# Mutating a nanobody against a DUF47 family protein

The nanobody covers a helical surface, rich in aspartate and glutamate, on a DUF47 family protein from Actinomycetota. All structures and binding effects described here come from modelling, and none is an experimental observation.

Target: MRFRLIPRDESFYPLFDEQAQIAADTAQVLRTLMSSLPIVAEQAQAIVDAEKKADGVLRQVRQRLETSIVTPFDREDIQSLANSLDDVLDEMRAAADSALQHQIGTPLPGVDNLTRILVEITAKNVLLVKGLRNFRDLTPLIDEIERLESEADGVFRTVMAELFSGRHDALDILRWKDVVEAIESAIDAVEDASDEVQSIAVKHS

Starting nanobody: QVQLVESGGALVQPGGSLRLSCAASGFPVRIFYSRWYRQAPGKEREWVAGMRRKGDRASYEDSVKGRFTISRDDARNTVYLQMNSLKPEDTAVYYCNVLKGLHYWGQGTQVTVSS

This is the structural model for those sequences.
Amino acid sequence: MRFRLIPRDESFYPLFDEQAQIAADTAQVLRTLMSSLPIVAEQAQAIVDAEKKADGVLRQVRQRLETSIVTPFDREDIQSLANSLDDVLDEMRAAADSALQHQIGTPLPGVDNLTRILVEITAKNVLLVKGLRNFRDLTPLIDEIERLESEADGVFRTVMAELFSGRHDALDILRWKDVVEAIESAIDAVEDASDEVQSIAVKHS
Amino acid sequence: QVQLVESGGALVQPGGSLRLSCAASGFPVRIFYSRWYRQAPGKEREWVAGMRRKGDRASYEDSVKGRFTISRDDARNTVYLQMNSLKPEDTAVYYCNVLKGLHYWGQGTQVTVSS
Repeated sequence: MRFRLIPRDESFYPLFDEQAQIAADTAQVLRTLMSSLPIVAEQAQAIVDAEKKADGVLRQVRQRLETSIVTPFDREDIQSLANSLDDVLDEMRAAADSALQHQIGTPLPGVDNLTRILVEITAKNVLLVKGLRNFRDLTPLIDEIERLESEADGVFRTVMAELFSGRHDALDILRWKDVVEAIESAIDAVEDASDEVQSIAVKHS
Repeated sequence: QVQLVESGGALVQPGGSLRLSCAASGFPVRIFYSRWYRQAPGKEREWVAGMRRKGDRASYEDSVKGRFTISRDDARNTVYLQMNSLKPEDTAVYYCNVLKGLHYWGQGTQVTVSS
């Protein structure tokens, strides 16, 4: 009689990769949407569809957790990471929904900088999530994600100061405030996901 | 030093309500991703609800959506979980968790929903 070890379920890694890739692809669409005012409804719809796809991936993670015998790392961490990765999509959808519903039609200085940072930070997140397989070279990616979030916080404060400068009427402020806050929240959600990866790496070492 | 203390767990009848509290010390909760987890007898601990550092959005496990609400009071440095329409399946030890580079946990509070 031979004893066999049950191999770790590596099917979770492609699911995390897909969550991260959807976020990176969607960030590109959101930047294009924000730079091509007035809002193109098809681009806003593409972001909504991407968020629905990401919800489907999250459900697959949850279903796989119920059936998997040996997970690659703690189940609570798998669930927490998958939820954090999905939050990025939720915030980008919130930005697109607000931009479309509020009929955003004129550019606001600094929004392109926020969406540029969103594109960069989500791209770094794809690499970070791939690094979960072997925990190699995570520290430079985590440091860059922290730097990008810090840069975005500074840009966000500048955009908010402009919005409340007295150069914008109250309706314009209300319209843009929701959009800008959602973009910043998406960037912050990427940093939350990187904190999850860092915590997993510490446990694994 | 980061410390979390949960309270508010009790025995309740199905359909009842409870509010759990997580008092934090050593840091402001607004700088952390705040969460509630639960562990039912004989099961692994599972995520229930989360609230990002900005506090503007909450997320929930599907089985608790519409029944549970996570919230935060920055002035009291406390995270809450309002639990309504409780079911026997909600019986568990409930844990508060915050994340910033590392996870920090409380010791848990027992919620029992008895039919």

Residues are numbered sequentially along each chain, without antibody-specific numbering. Mutations are always in the binder, and each variant is built on and compared with the current lead, initially the starting nanobody.

## L99N

L99, in CDR3, packs against target D195 and E196. With L99N in place, the binder is predicted to roughly match the current lead, which is retained. Asparagine hydrogen-bonds to E196, but the pose shifts and binder R35 trades its salt bridge with E196 for one with target D87. Gains and losses seem to cancel.

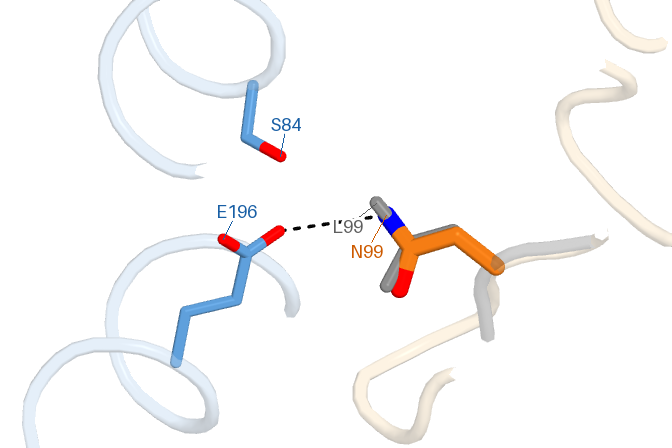
L99N near target S84 and E196, with the old binder overlaid on the new pose, the old side chain gray, the new one orange and target residues blue. Throughout, dashed lines are the polar contacts of just the one model drawn; some don't hold up in repeat predictions, and the text doesn't count them.

## D56N

D56, in CDR2, hydrogen-bonds to target S185 and lies near the like-charged E91. Modelling places D56N above the current lead, which it replaces. Asparagine makes no steady contact, so the benefit probably comes from removing a negative charge beside an acidic surface, even at the cost of a hydrogen bond.

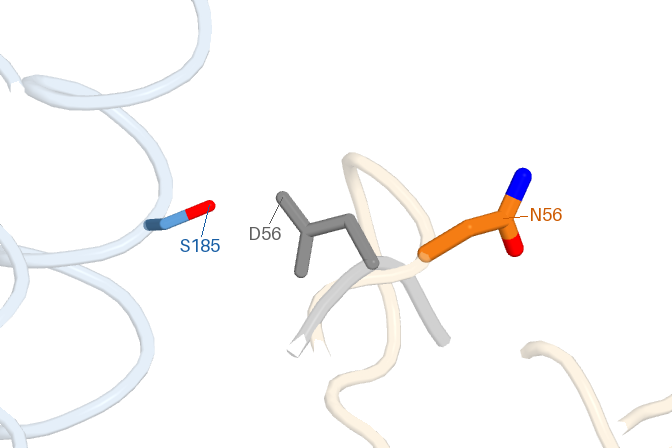
D56N beside target S185.

## R52K and H103V

R52, in CDR2, forms salt bridges with target D87 and D192 and packs on E91 and A189. H103, in CDR3, rests against and hydrogen-bonds to target E196. Predicted binding suffers greatly, and the pair is discarded. Lysine keeps the salt bridges but loses the packing on E91 and A189, valine only grazes S199, and binder Y33 loses its hydrogen bond to D87. Either mutation could be responsible.

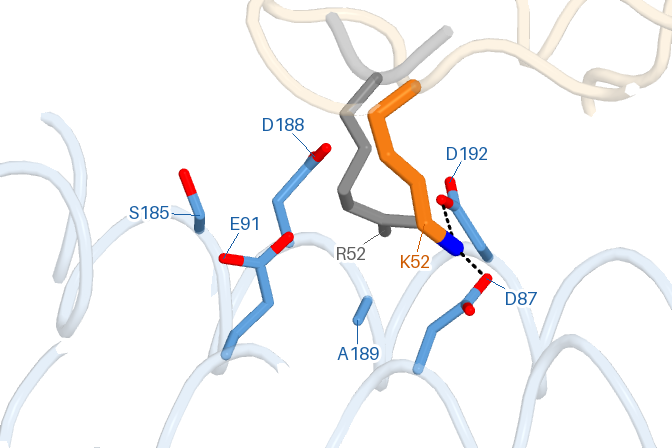
R52K among target D87, E91, A189 and D192.

## F32Y and H103N

F32, in CDR1, has no steady target contact, while H103 engages target E196. These mutations make the nanobody a better predicted binder, and it becomes the current lead. Y32 also lacks steady contact, whereas N103 hydrogen-bonds to target S199 and binder R57 gains a hydrogen bond to S185. A small polar side chain may suit position 103, although its effect cannot be separated from that of F32Y.

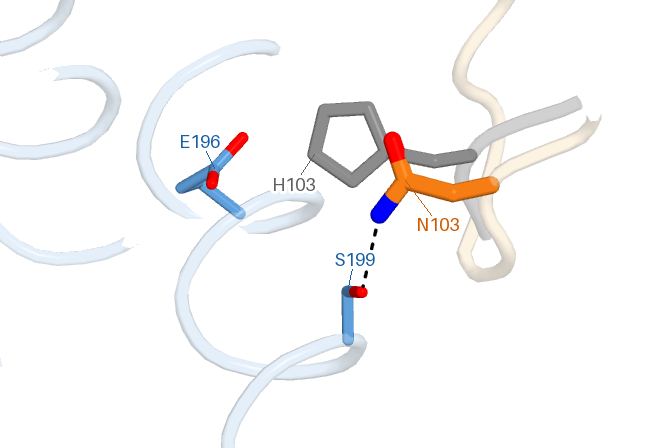
H103N with target E196 and S199.

## Y33H and K100Y

Y33, in CDR1, packs on target D192, and K100, in CDR3, only brushes D195. Computed affinity falls sharply, so the current lead stands. The variant has no reliable pose from which to read contacts. Losing the tyrosine's packing or the lysine's positive charge could each contribute.

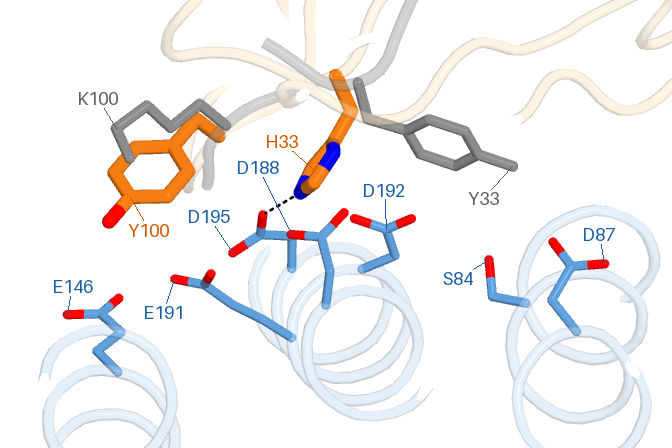
Y33H and K100Y, with target residues including D87, D192 and D195.

## K54F and R57I

In CDR2, K54 forms salt bridges with target E149, D153 and E184, while R57 pairs with E91 and contacts A182 and S185. The mutations leave predicted binding essentially unaltered and are not adopted. F54 packs on target F156, E181 and E184, and I57 on D90 and E91. Binder R53 swings from E191 and D192 to D153 and E184, so new packing and rearranged charges may compensate for the lost salt bridges.

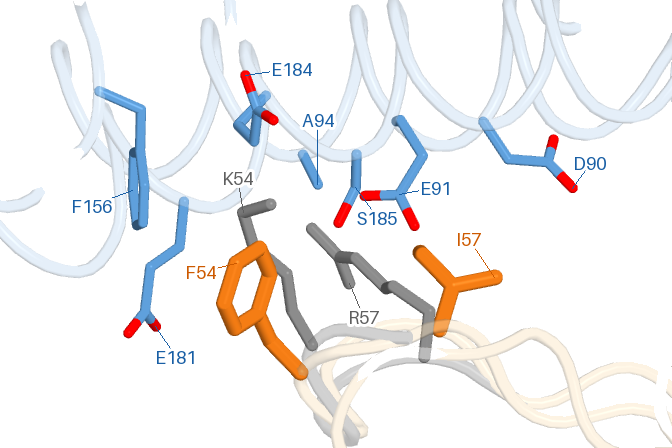
K54F and R57I near target D90, E91, F156, E181 and E184, with the old binder overlaid on the new pose.

## N56Y and L99F

N56 lightly touches target E181 and S185, and L99 packs on D195 and E196. With both made aromatic, the binder is expected to fall far short of the current lead, which is kept. Y56 packs on E181 and F99 extends to S199, but binder R57 loses its hold on A182 and S185. The rings may disturb their neighbours more than they help.

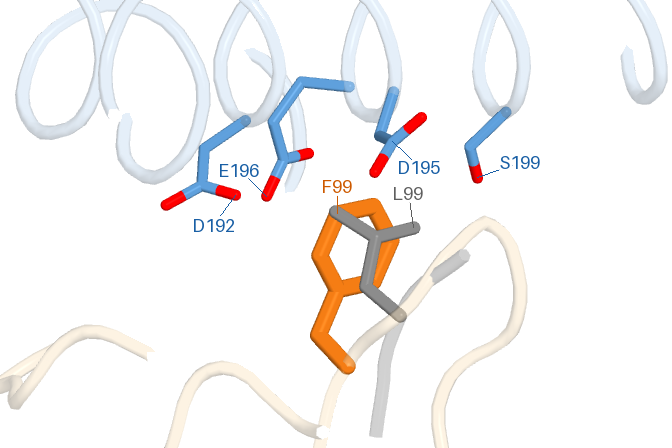
L99F with target D192, D195, E196 and S199.

## I31L and G55R

Neither I31 in CDR1 nor G55 in CDR2 makes steady contact with the target. The predictions put this variant above the current lead, and both mutations are carried forward. L31 remains without steady contact, but R55 forms a salt bridge with target E91, packs on E181, A182 and S185, and hydrogen-bonds to S185. Binder R53 also gains a hydrogen bond to the backbone of D188. The new arginine is the likelier cause, though the pair is not separated here.

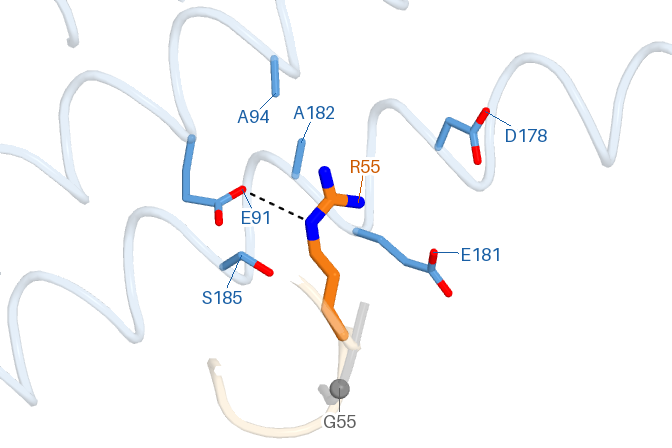
G55R among target E91, E181, A182 and S185, with the old binder overlaid on the new pose.

## R53K and G101S

R53, in CDR2, pairs with target E191 and D192 and hydrogen-bonds to the D188 backbone. The backbone of G101, in CDR3, hydrogen-bonds to target D195. Modelled binding suffers, and the current lead stays. K53 preserves the salt bridges but not the bond to D188, while S101 merely skims D195, Q198 and S199. The hydrogen bonds lost at either position may explain the decline.

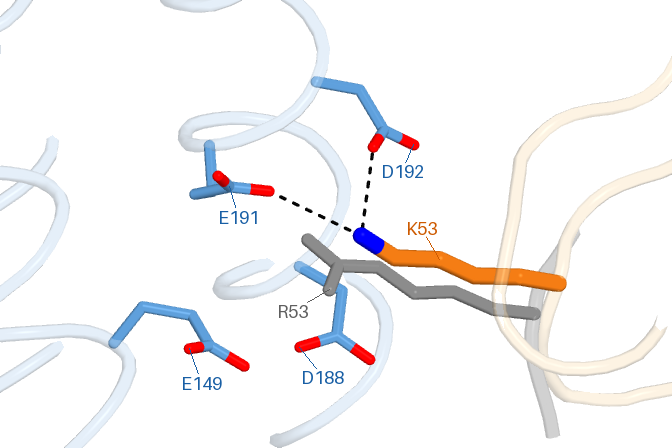
R53K near target D188, E191 and D192.

## R55E and L102I

R55 pairs with target E91, and L102, in CDR3, packs on Q198 and S199. Relative to the current lead, the variant is a much poorer predicted binder and is set aside. E55 lies close to the like-charged target E184 and D188, I102 packs on V202 instead, and the hydrogen bonds from binder R53 and G101 disappear. Charge repulsion is a plausible cause, though L102I may share the blame.

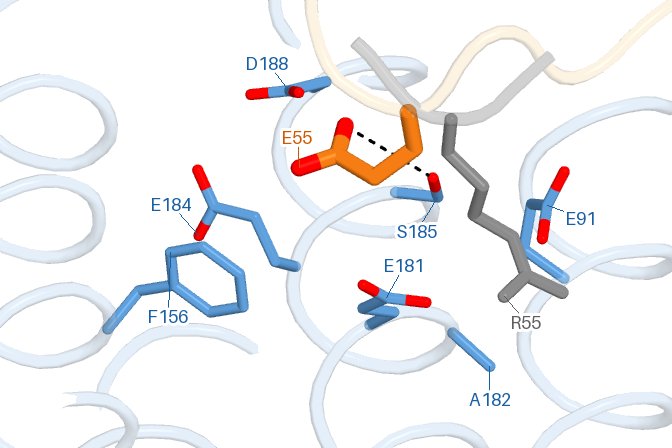
R55E with target E91, E181, E184 and D188.

## R52G and G101D

R52 bridges target D87 and D192, and G101 hydrogen-bonds to D195 through its backbone. Predicted affinity drops steeply, and neither mutation is kept. No dependable pose emerges. Removing an arginine and adding an aspartate both make the binder more negative, which probably suits this acidic surface poorly.

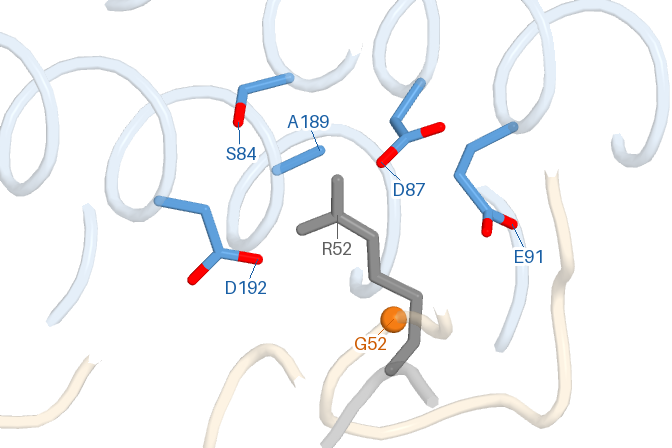
R52G with target residues including D87 and D192.

## R35S and L102S

R35, in CDR1, forms a salt bridge with target E196, while L102 rests on Q198 and S199. The serines produce far weaker computed binding, leaving the current lead in place. The pose is too uncertain to interpret, but serine is presumably too short to replace either contact.

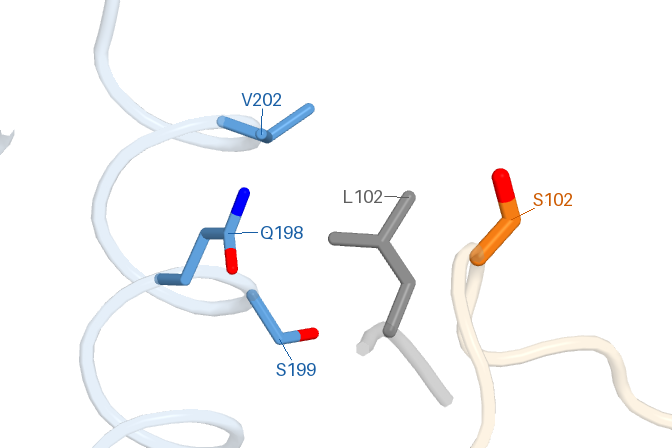
L102S near target Q198, S199 and V202, with the variant overlaid on the earlier design's pose.

## R57Y and L99F

R57 pairs with target E91, and L99 now packs on D192 and D195. This variant is predicted to underperform the current lead badly and is dropped. Y57 packs on D87, D90 and E91 and hydrogen-bonds to D90, while F99 lies on D195 and E196. Binder Y33, G101 and L102 all lose contacts. Both variants carrying L99F fare very poorly, suggesting that the ring is too bulky here, although it is never tested alone.

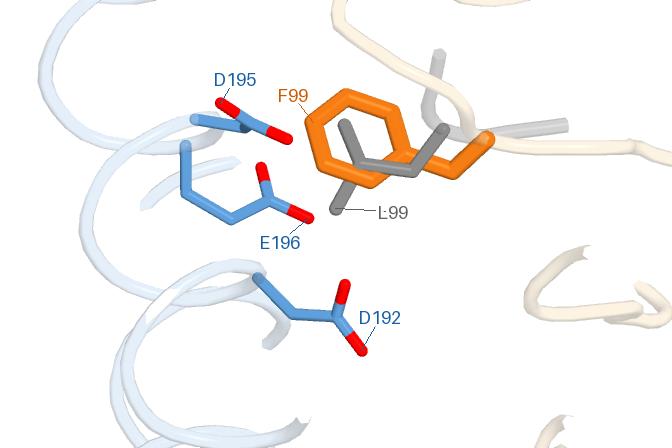
L99F beside target D192, D195 and E196.

## R55K

R55 pairs with target E91, packs on E181, A182 and S185, and hydrogen-bonds to S185. Modelling places R55K below the current lead, so arginine stays. Lysine has only glancing contact with E181, A182 and S185, and the salt bridge is gone. Since charge is conserved, this single mutation suggests that arginine's reach and broad hydrogen-bonding head matter.

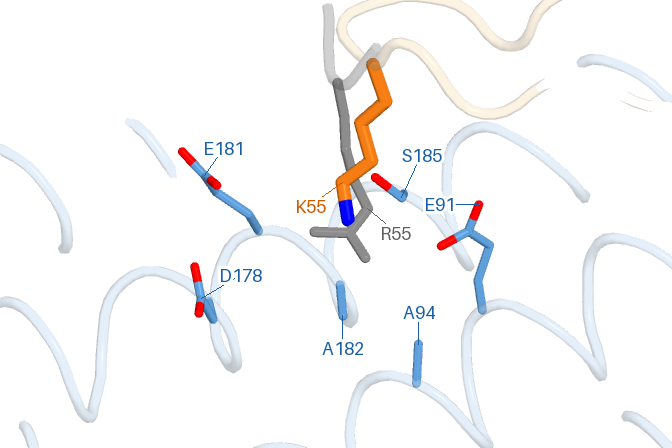
R55K near target E91, E181, A182 and S185.

## R52K and N103R

R52 pairs with target D87 and D192, and N103 hydrogen-bonds to S199. Expected binding suffers severely, and the current lead is unchanged. With no trustworthy pose, contacts cannot explain the result. Both variants containing R52K fall far behind, but each also alters position 103, so the cause remains ambiguous.

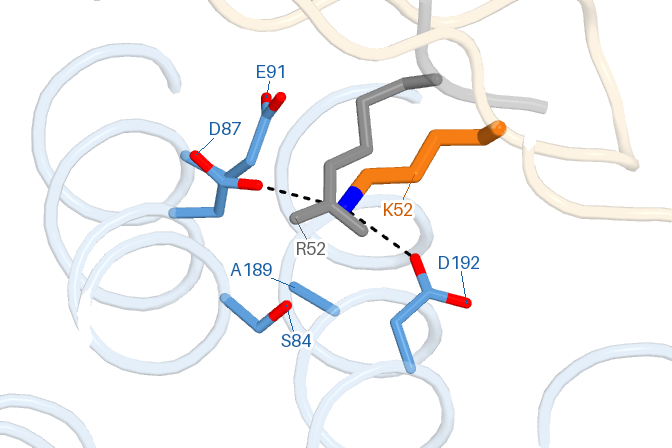
R52K with target D87, E91, A189 and D192.

## What the predictions favor

The best design carries I31L, F32Y, G55R, D56N and H103N. It is predicted to bind far better than the starting nanobody, with moderate confidence in the modelled interface.

Final nanobody: QVQLVESGGALVQPGGSLRLSCAASGFPVRLYYSRWYRQAPGKEREWVAGMRRKRNRASYEDSVKGRFTISRDDARNTVYLQMNSLKPEDTAVYYCNVLKGLNYWGQGTQVTVSS

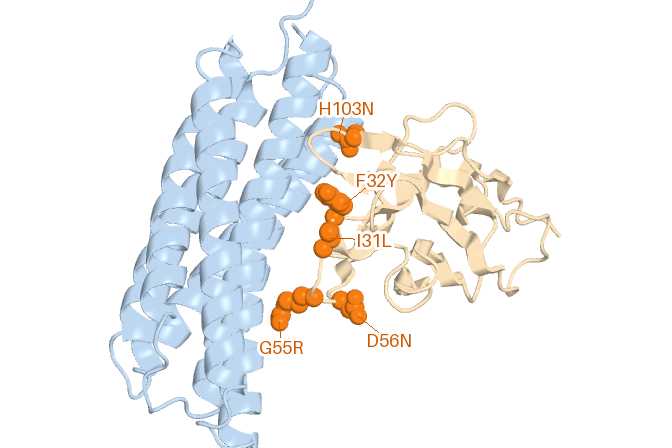
The final complex, with the target pale blue, the binder pale orange and side chains that differ from the start as orange spheres.

The predictions favor a positively charged CDR2 facing the target's acidic helices. Binder R52 engages target D87 and D192, R53 engages D188, E191 and D192, and R55 reaches E91 and S185. The preference for arginine over lysine is clearest at 55, since the evidence at 52 and 53 comes from paired mutations. Position 56 does better with asparagine than aspartate, while 54 and 57 tolerate a joint change to hydrophobic residues.

In CDR1, the favored design keeps Y33 against target D87 and D192, and R35 paired with E196. In CDR3, it has leucine at 99 and 102 for packing, glycine at 101 beside D195, and a small polar residue at 103 for S199. Asparagine is also tolerated at 99. Untested framework residues Y37, E44, R45, W47 and W105 cover the target's R75 to N83 stretch.

The changes to avoid, on these predictions, are acidic side chains near the target's carboxylates, shortening or removal of the arginines at 35, 52, 53 and 55, and probably phenylalanine at 99.